The target is a hemerythrin-like domain-containing protein from Pseudomonadota.

Target sequence: MVQDIQSRSTHIADRPGAVEITLMLARLTGILRIHLALEDEILYPALRKSSHPRTAEIGERAWREMGGLADVFLDFVDRWKRADVLLAQQARFRSESAEVFTALAQRIDMEHREIYPLAEQIAATRAA

Starting minibinder sequence: MSKKEEKFQEKIYKFKRKAVKKFIKSYFGGDADEDFEEELLEEVDELLEKVREKHEKGGVSPEELTLLFRIYVLKFLSDEIKKFIFDLS

Computed backbone of the complex, before any changes:
């Protein structure tokens, strides 16, 4: 069923629903850790090796900002990893998740808009 | 399919298998689920279309292909993160 995702987190009616949310958070954490590792190993070194100083500055800033956001997200997941805590404090979960998820979505939009095209341009230039 | 296209398709198929296998081994230890692997393969197919255009214009170096593959994996992972954020929000 294509449910409104906000209604799922807004209406955590029972323990099975809360358990489902904690499992989704765990999966999101795994995907995010892999994303961060690949960025650290490949993306940001490629940007920082650019002979264009502006590109290197963009890469450095983006790397630092993502590190801080990752820390905030991991702390958030640690607080909400238990279904009984989620059920007991739903209003707090909704407030904190809205802030964290907005920040992640905004970061991902920036990456698609600014970072990935720049990295693709660097790849094409090195092959030329 | 021409012989030239057959060689290109075989080369790209070998790259696709090797690159996806190496990524999964490096980051999942070989434990990624089938749905995730299938979605990643679809993202690599989008890369193949871009590489096909460039091949017709003069070729793609192994270094360029490897870097582009990793950028596409990052784009795929960021899209997965957005899907989960949407589902949780």
């Amino acid at each position: 069923m294509v449910q409104d995702i906000q209604s799922r987190s807004t209406h955590i009616a029972d323990r099975p629903g809360a358990v489902e949310i904690t499992l989704m958070l765990a999966r999101l954490t795994g995907i995010l850790r892999i994303h961060l590792a690949l960025e650290d190993e490949i993306l940001y070194p490629a940007l920082r090796k650019s002979s264009h100083p502006r590109t290197a500055e963009i890469g450095e800033r983006a790397w630092r900002e993502m590190g801080g956001l990752a820390d905030v997200f991991l702390d958030f997941v640690d607080r909400w990893k238990r279904a009984d805590v989620l059920l007991a404090q739903q209003a707090r979960f909704r407030s904190e998740s809205a802030e964290v998820f907005t920040a992640l979505a905004q970061r991902i939009d920036m990456e698609h808009r600014e970072i990935y095209p720049l990295a693709e341009q660097i790849a094409a230039t090195r092959a030329a | 399919m021409s012989k030239k296209e057959e060689k290109f398709q075989e080369k790209i198929y070998k790259f696709k298998r090797k690159a996806v296998k190496k990524f999964i081994k490096s980051y999942f230890g070989g434990d990624a689920d089938e749905d995730f692997e299938e979605e990643l393969l679809e993202e690599v197919d989008e890369l193949l279309e871009k590489v096909r255009e460039k091949h017709e214009k003069g070729g793609v170096s192994p270094e360029e292909l490897t870097l582009l593959f990793r950028i596409y994996v990052l784009k795929f992972l960021s899209d997965e993160i957005k899907k989960f954020i949407f589902d949780l929000s």

All structures and binding outcomes described here are computed predictions, not measurements.

The grip of the L67R+L68F+L74Q+L77H mutant on the target is predicted to loosen sharply relative to the starting design. The original leucines, all on binder helix 3, cover a largely nonpolar surface: L67 and L68 meet target A123, L74 meets H35, L38, E39, L43 and Y116, and L77 meets I31, I34 and H35. The mutant cannot be placed reliably on the target. Burying polar side chains is a plausible cost, but no single replacement can be blamed.

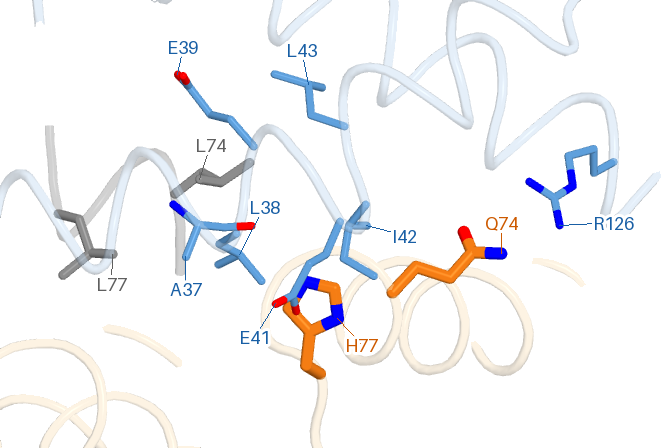
L74Q and L77H are overlaid on the starting pose near target L38, E39 and L43, with old side chains gray, new ones orange and target residues blue. These views use one predicted model apiece and draw its polar contacts as dashes; the text follows the consensus of the predictions, so the two can differ.

For this binder, R70W is predicted to help binding. The helix 3 arginine rests against target I42 alone, whereas tryptophan covers both L38 and I42. Its broad ring probably suits these aliphatic residues better than a flexible, charged side chain does. R70W is carried forward, making this mutant the incumbent, or best design so far.

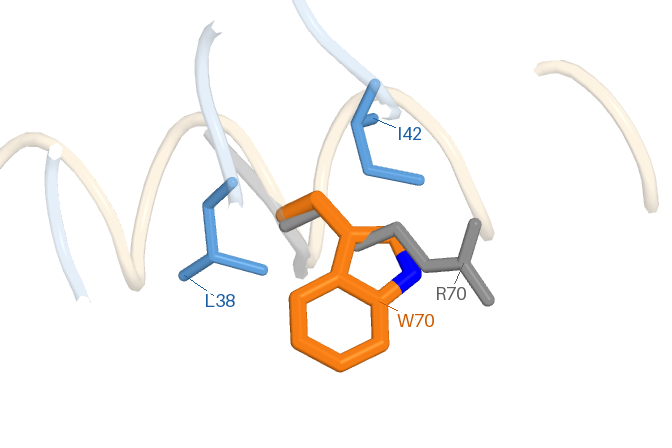
R70W is shown beside target L38 and I42.

Introducing W70A+I71V+S78H+D87K gives a decline in predicted binding. Binder A70 retains target I42 but gives up L38, V71 shifts from target A119 to Y116, and K87 meets target M24. Binder H78 hydrogen-bonds to target H35, E111, H112 and Y116, so even a rich polar network does not ensure a gain. Removing the tryptophan may contribute to the decline.

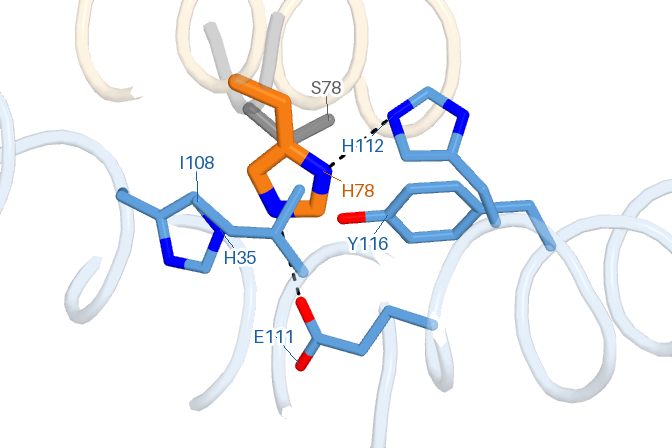
S78H is shown among target H35, I108, E111, H112 and Y116.

The computed outcome of F23I+D33Q+W70L+D87H for target engagement is a loss. In a binder loop, D33Q reduces a salt bridge with target R27 to a hydrogen bond. Binder I23 and L70 both find nonpolar partners, including target L38, and position 87 moves from target D4 to M24. The lost charge pair or the missing tryptophan ring could be responsible.

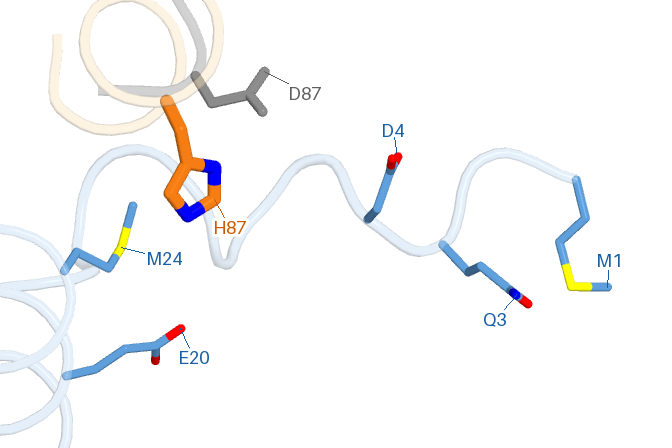
D87H is shown near target D4, E20 and M24.

The modelled grip of the K75E mutant neither tightens nor loosens. Binder K75 lies against target Y116 and forms a salt bridge with E120. Glutamate keeps the tyrosine contact but puts like charges close together. Tolerance of this reversal suggests that the salt bridge contributes little, and the incumbent stands.

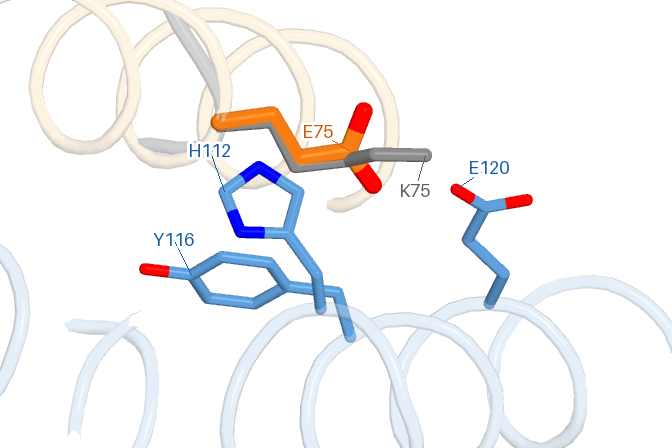
K75E is shown with target H112, Y116 and E120.

For this binder, L67R+I71D+I81W+F86I is predicted to hinder binding severely. In the incumbent, L67 and I71 face a patch containing target A46, A119 and A123, I81 nestles among target L28, I31, L32, H35 and I108, and F86 only grazes target D4. No dependable pose emerges for the mutant. Charges on the alanine patch and crowding around binder position 81 are both plausible causes.

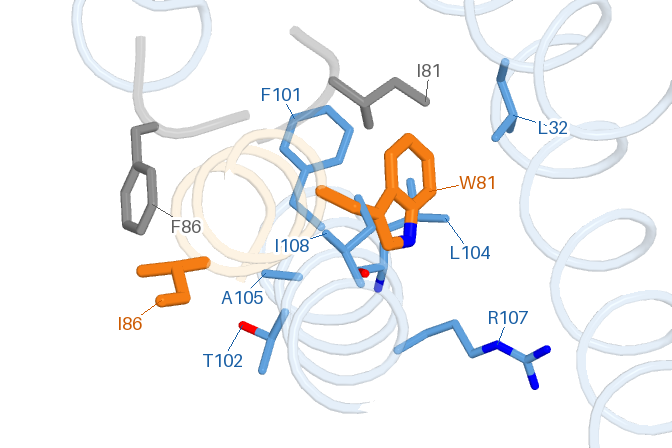
I81W and F86I are overlaid on the incumbent's pose near target L32, F101, L104 and I108.

Introducing E64D+L88E gives no appreciable shift in predicted binding. Near the start of binder helix 3, D64 gains a salt bridge with target R126, perhaps too exposed to water to add much. At the other end, neither the incumbent's L88 nor its glutamate replacement holds a consistent target contact. Neither replacement is kept.

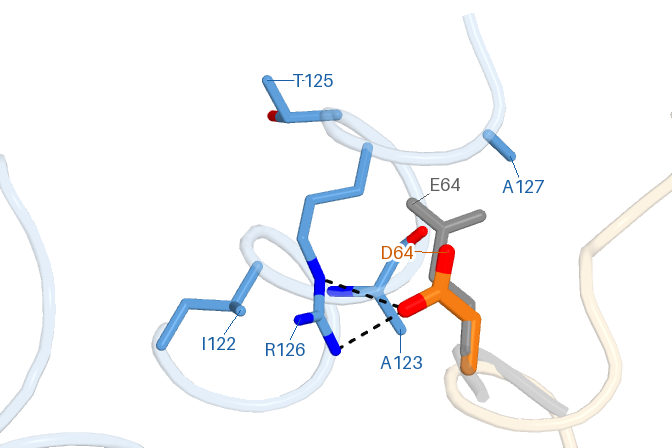
E64D is shown beside target A123, R126 and A127.

The predicted outcome of F23L+L67F for target engagement is an improvement. Binder F67 keeps the leucine's contacts with target A46 and A123 and adds I42 and A119, suggesting that the small alanines leave room for a ring. On binder helix 1, position 23 exchanges target E41 for nonpolar I34 while retaining L38. The contributions cannot be separated, and both replacements join the incumbent.

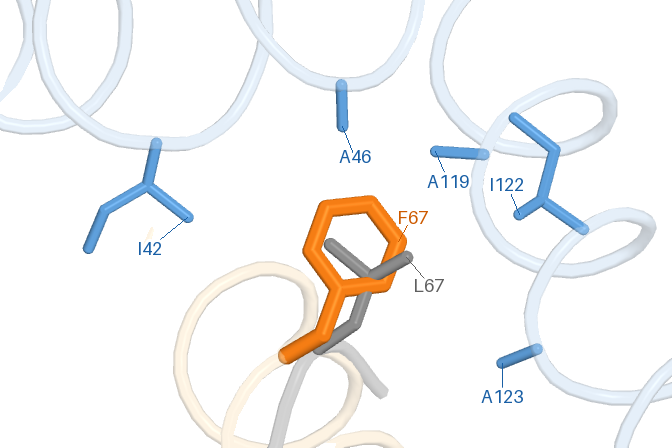
L67F is shown with target I42, A46, A119, I122 and A123.

The grip of the I71V mutant is expected to stay about the same. Both side chains touch target A119 from helix 3, so the extra carbon of isoleucine appears dispensable. The incumbent retains I71.

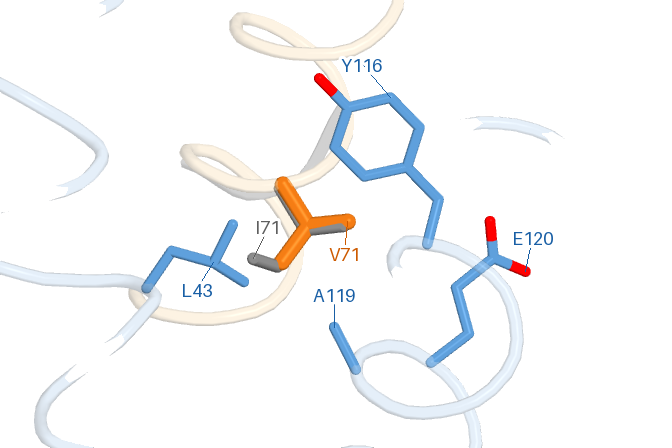
I71V is shown near target Y116, A119 and E120.

For this binder, L77M hinders predicted binding. Methionine keeps target I34 and H35 but loses I31, and neighboring binder S78 loses hydrogen bonds to target H35, E111 and Y116. Branched leucine may fit this isoleucine-lined surface better than a more flexible, unbranched chain, even though both are hydrophobic.

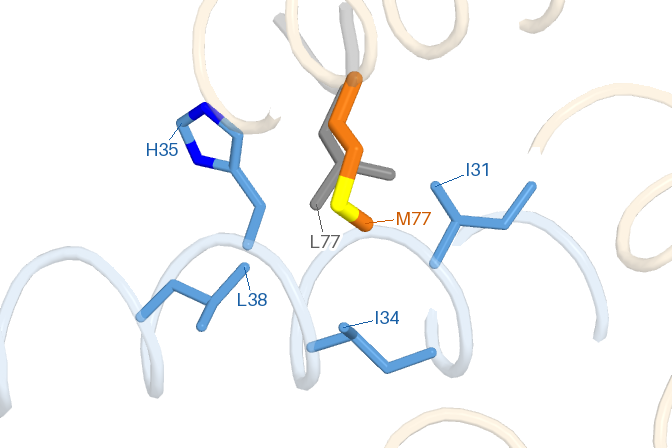
L77M is shown against target I31, I34, H35 and L38.

Introducing K75L leaves computed binding essentially unchanged. Leucine still leans on target Y116, while the salt bridge to E120 disappears, as does the hydrogen bond from binder D79 to target H112. As with K75E, a positive charge here seems unnecessary. The replacement is not adopted.

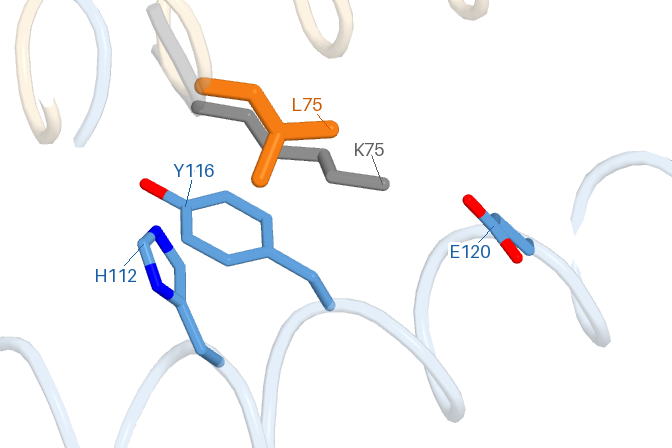
K75L is shown with target H112, Y116 and E120.

The modelled outcome of V60L+E64Q+D79K+K82L for target engagement is an improvement. Binder L82 trades a salt bridge with target D109 for contact with A105 while keeping I108, plausibly extending the hydrophobic face of helix 3. Binder K79 rests against target H112 where aspartate makes a hydrogen bond. In the binder's preceding loop, L60 reaches target A124, and nearby binder Q64 hydrogen-bonds to target T125. All four enter the incumbent, with none individually credited.

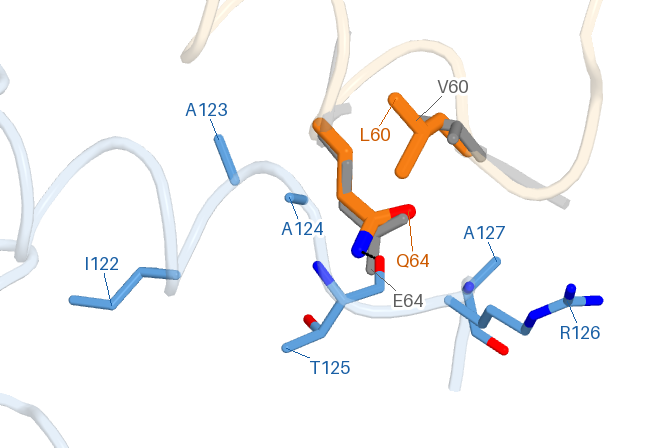
E64Q and V60L are shown along target residues I122 to A127.

The predicted grip of the I24D mutant loosens. Binder I24, on helix 1, only brushes target I34, and aspartate has no stable partner, so direct contacts explain little. However, binder L23, Y27 and F28 lose contact with target L38, R33 and I31, respectively. The new charge may disturb how helix 1 is seated.

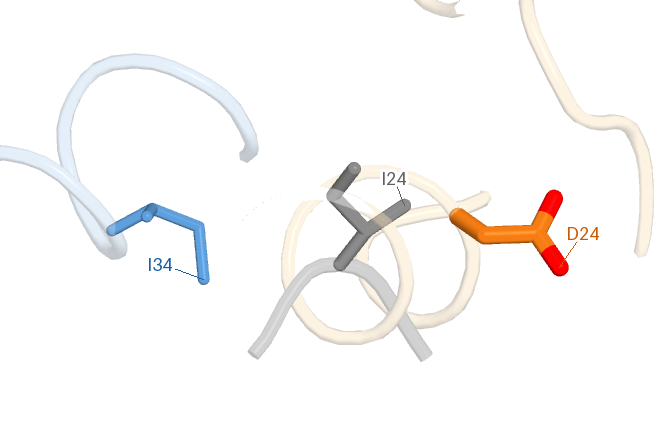
I24D is shown beside target I34.

For this binder, E80S is predicted to be binding-neutral. The helix 3 glutamate lies against target I31, which serine scarcely reaches. That contact seems minor, perhaps because binder L77 and I81 also cover the same residue. The incumbent keeps E80.

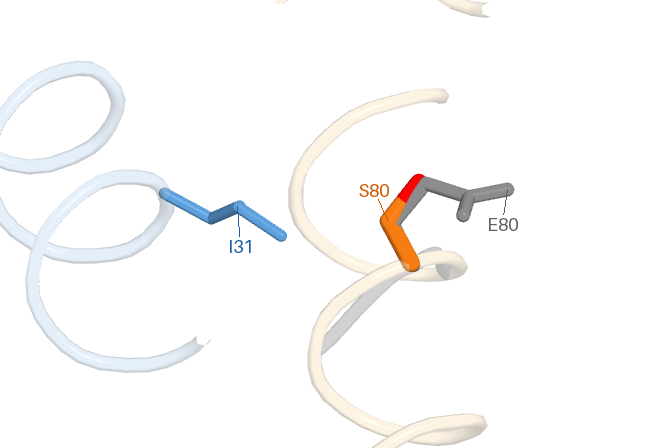
E80S is shown beside target I31.

Introducing F67Y+S78M produces no clear shift in modelled binding. Binder Y67 preserves the ring's packing and adds a hydrogen bond to the backbone of target A119. Binder M78 gives up a hydrogen bond to target H112 and instead fits against H35, I108, H112 and Y116. The replacements may each be neutral or may offset one another, and neither is retained.

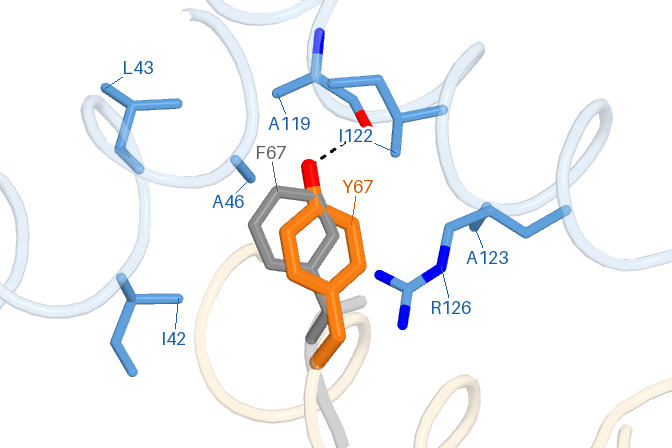
F67Y is shown among target I42, A46, A119, I122 and A123.

The computed outcome of F28I for target engagement is an improvement. On binder helix 1, phenylalanine touches target R27, G30, I31 and I34, whereas isoleucine touches only G30 and I34. Adjacent binder Y27 now also reaches target G30. The smaller side chain may let the helix settle more comfortably against this glycine. F28I joins the incumbent.

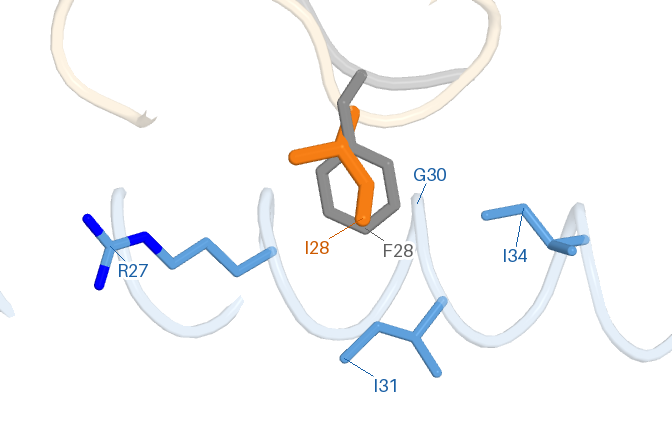
F28I is shown with target R27, G30, I31 and I34.

The grip of the L74F+K75Q+K79E+I85T mutant is predicted to loosen. Binder F74 reaches target E111 but loses L38 and a backbone hydrogen bond to H35. Binder T85 loses target L104 while gaining a backbone hydrogen bond with Q6. Binder Q75 hydrogen-bonds to target E120, and E79 hardly reaches target H112. Given the tolerance at position 75, poorer nonpolar packing at 74 or 85 is a reasonable, though unisolated, explanation.

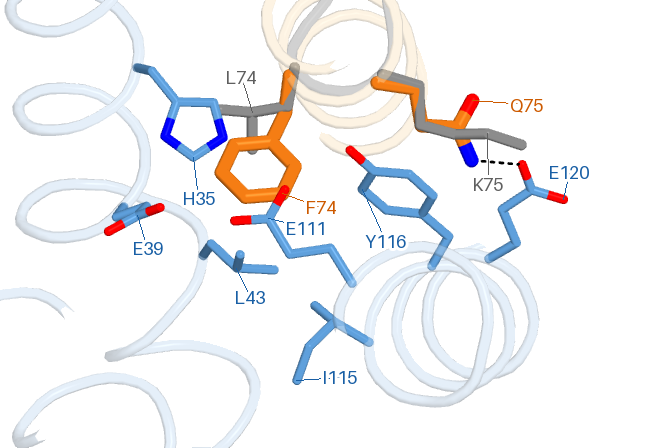
L74F and K75Q are shown near target H35, L43, E111, Y116 and E120.

For this binder, S78G is predicted to hinder binding greatly. Serine touches target I108 and hydrogen-bonds to H112, whereas glycine makes only glancing contacts. Binder L77 and E80 also lose target I31. Because the methionine-containing mutant holds up without that hydrogen bond, the likelier cause is an unfilled space or glycine's tendency to destabilize a helix at the center of the interface.

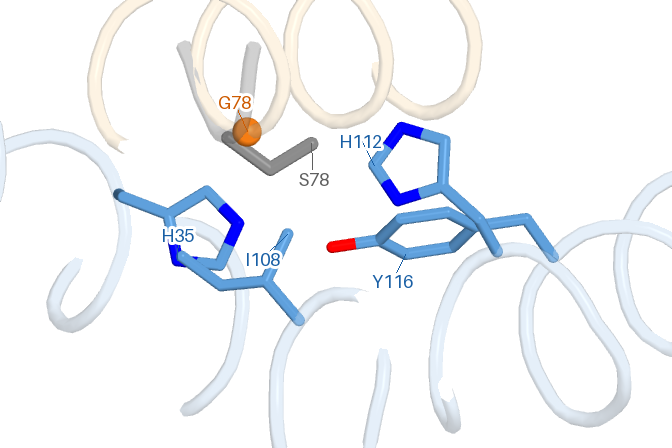
S78G is shown among target H35, I108, H112 and Y116.

Introducing Y27W+F67V+K75Y+I85F gives a steep decline in predicted binding. Binder V67 keeps only target A123, abandoning I42, A46 and A119, and binder W27 shifts from target R33 and I34 toward I31. Binder Y75 lacks the salt bridge to target E120, while F85 adds target L28 and A105. Uncovering the alanine patch and displacing helix 1 may outweigh the added packing, although the effects are not separable.

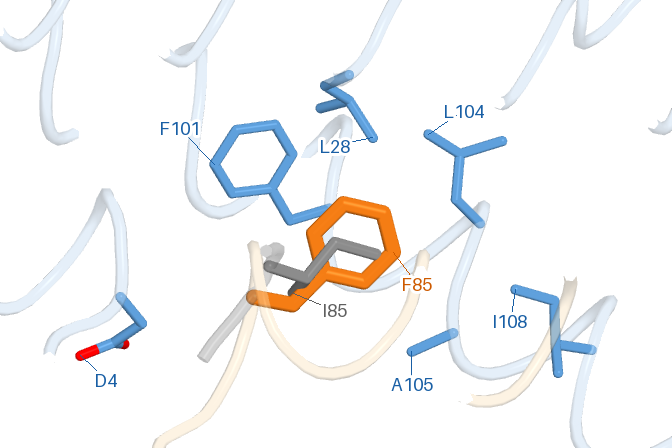
I85F is shown with target L28, F101, L104, A105 and I108.

The best design overall carries F23L+F28I+V60L+E64Q+L67F+R70W+D79K+K82L and is predicted to bind far better than the starting design.

Final sequence: MSKKEEKFQEKIYKFKRKAVKKLIKSYIGGDADEDFEEELLEEVDELLEKVREKHEKGGLSPEQLTFLFWIYVLKFLSKEILKFIFDLS

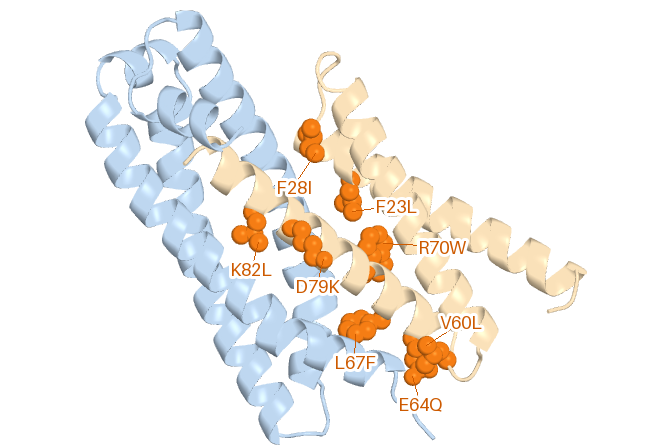
The final complex is shown with the target pale blue, the binder pale orange and side chains that differ from the start as orange spheres.

The predictions favor a binder that lays a long, mostly hydrophobic helical face across this target. At one end they favor aromatic rings: tryptophan at binder position 70 over target L38 and I42 and, judging from combined replacements, phenylalanine or tyrosine at 67 over target A46, A119 and A123. Aliphatic binder residues L74, L77, I81 and I85 form the core, with leucine preferred to methionine at 77, while L82, F84 and L88 continue the nonpolar surface. Binder position 78 appears to need a side chain, with serine sufficient beside target H112. On binder helix 1, the predictions favor aliphatic residues near target G30, I34 and L38, namely isoleucine at 24 and 28 and possibly leucine at 23.

The predictions disfavor glycine at binder position 78 and aspartate at 24. Combinations that put polar or charged groups on the hydrophobic face, or shrink the rings at 67 and 70, also fare poorly. Binder positions 75 and 80 tolerate the single replacements tried, and salt bridges to target E120 or R126 appear to offer less predicted benefit than well-fitted nonpolar packing.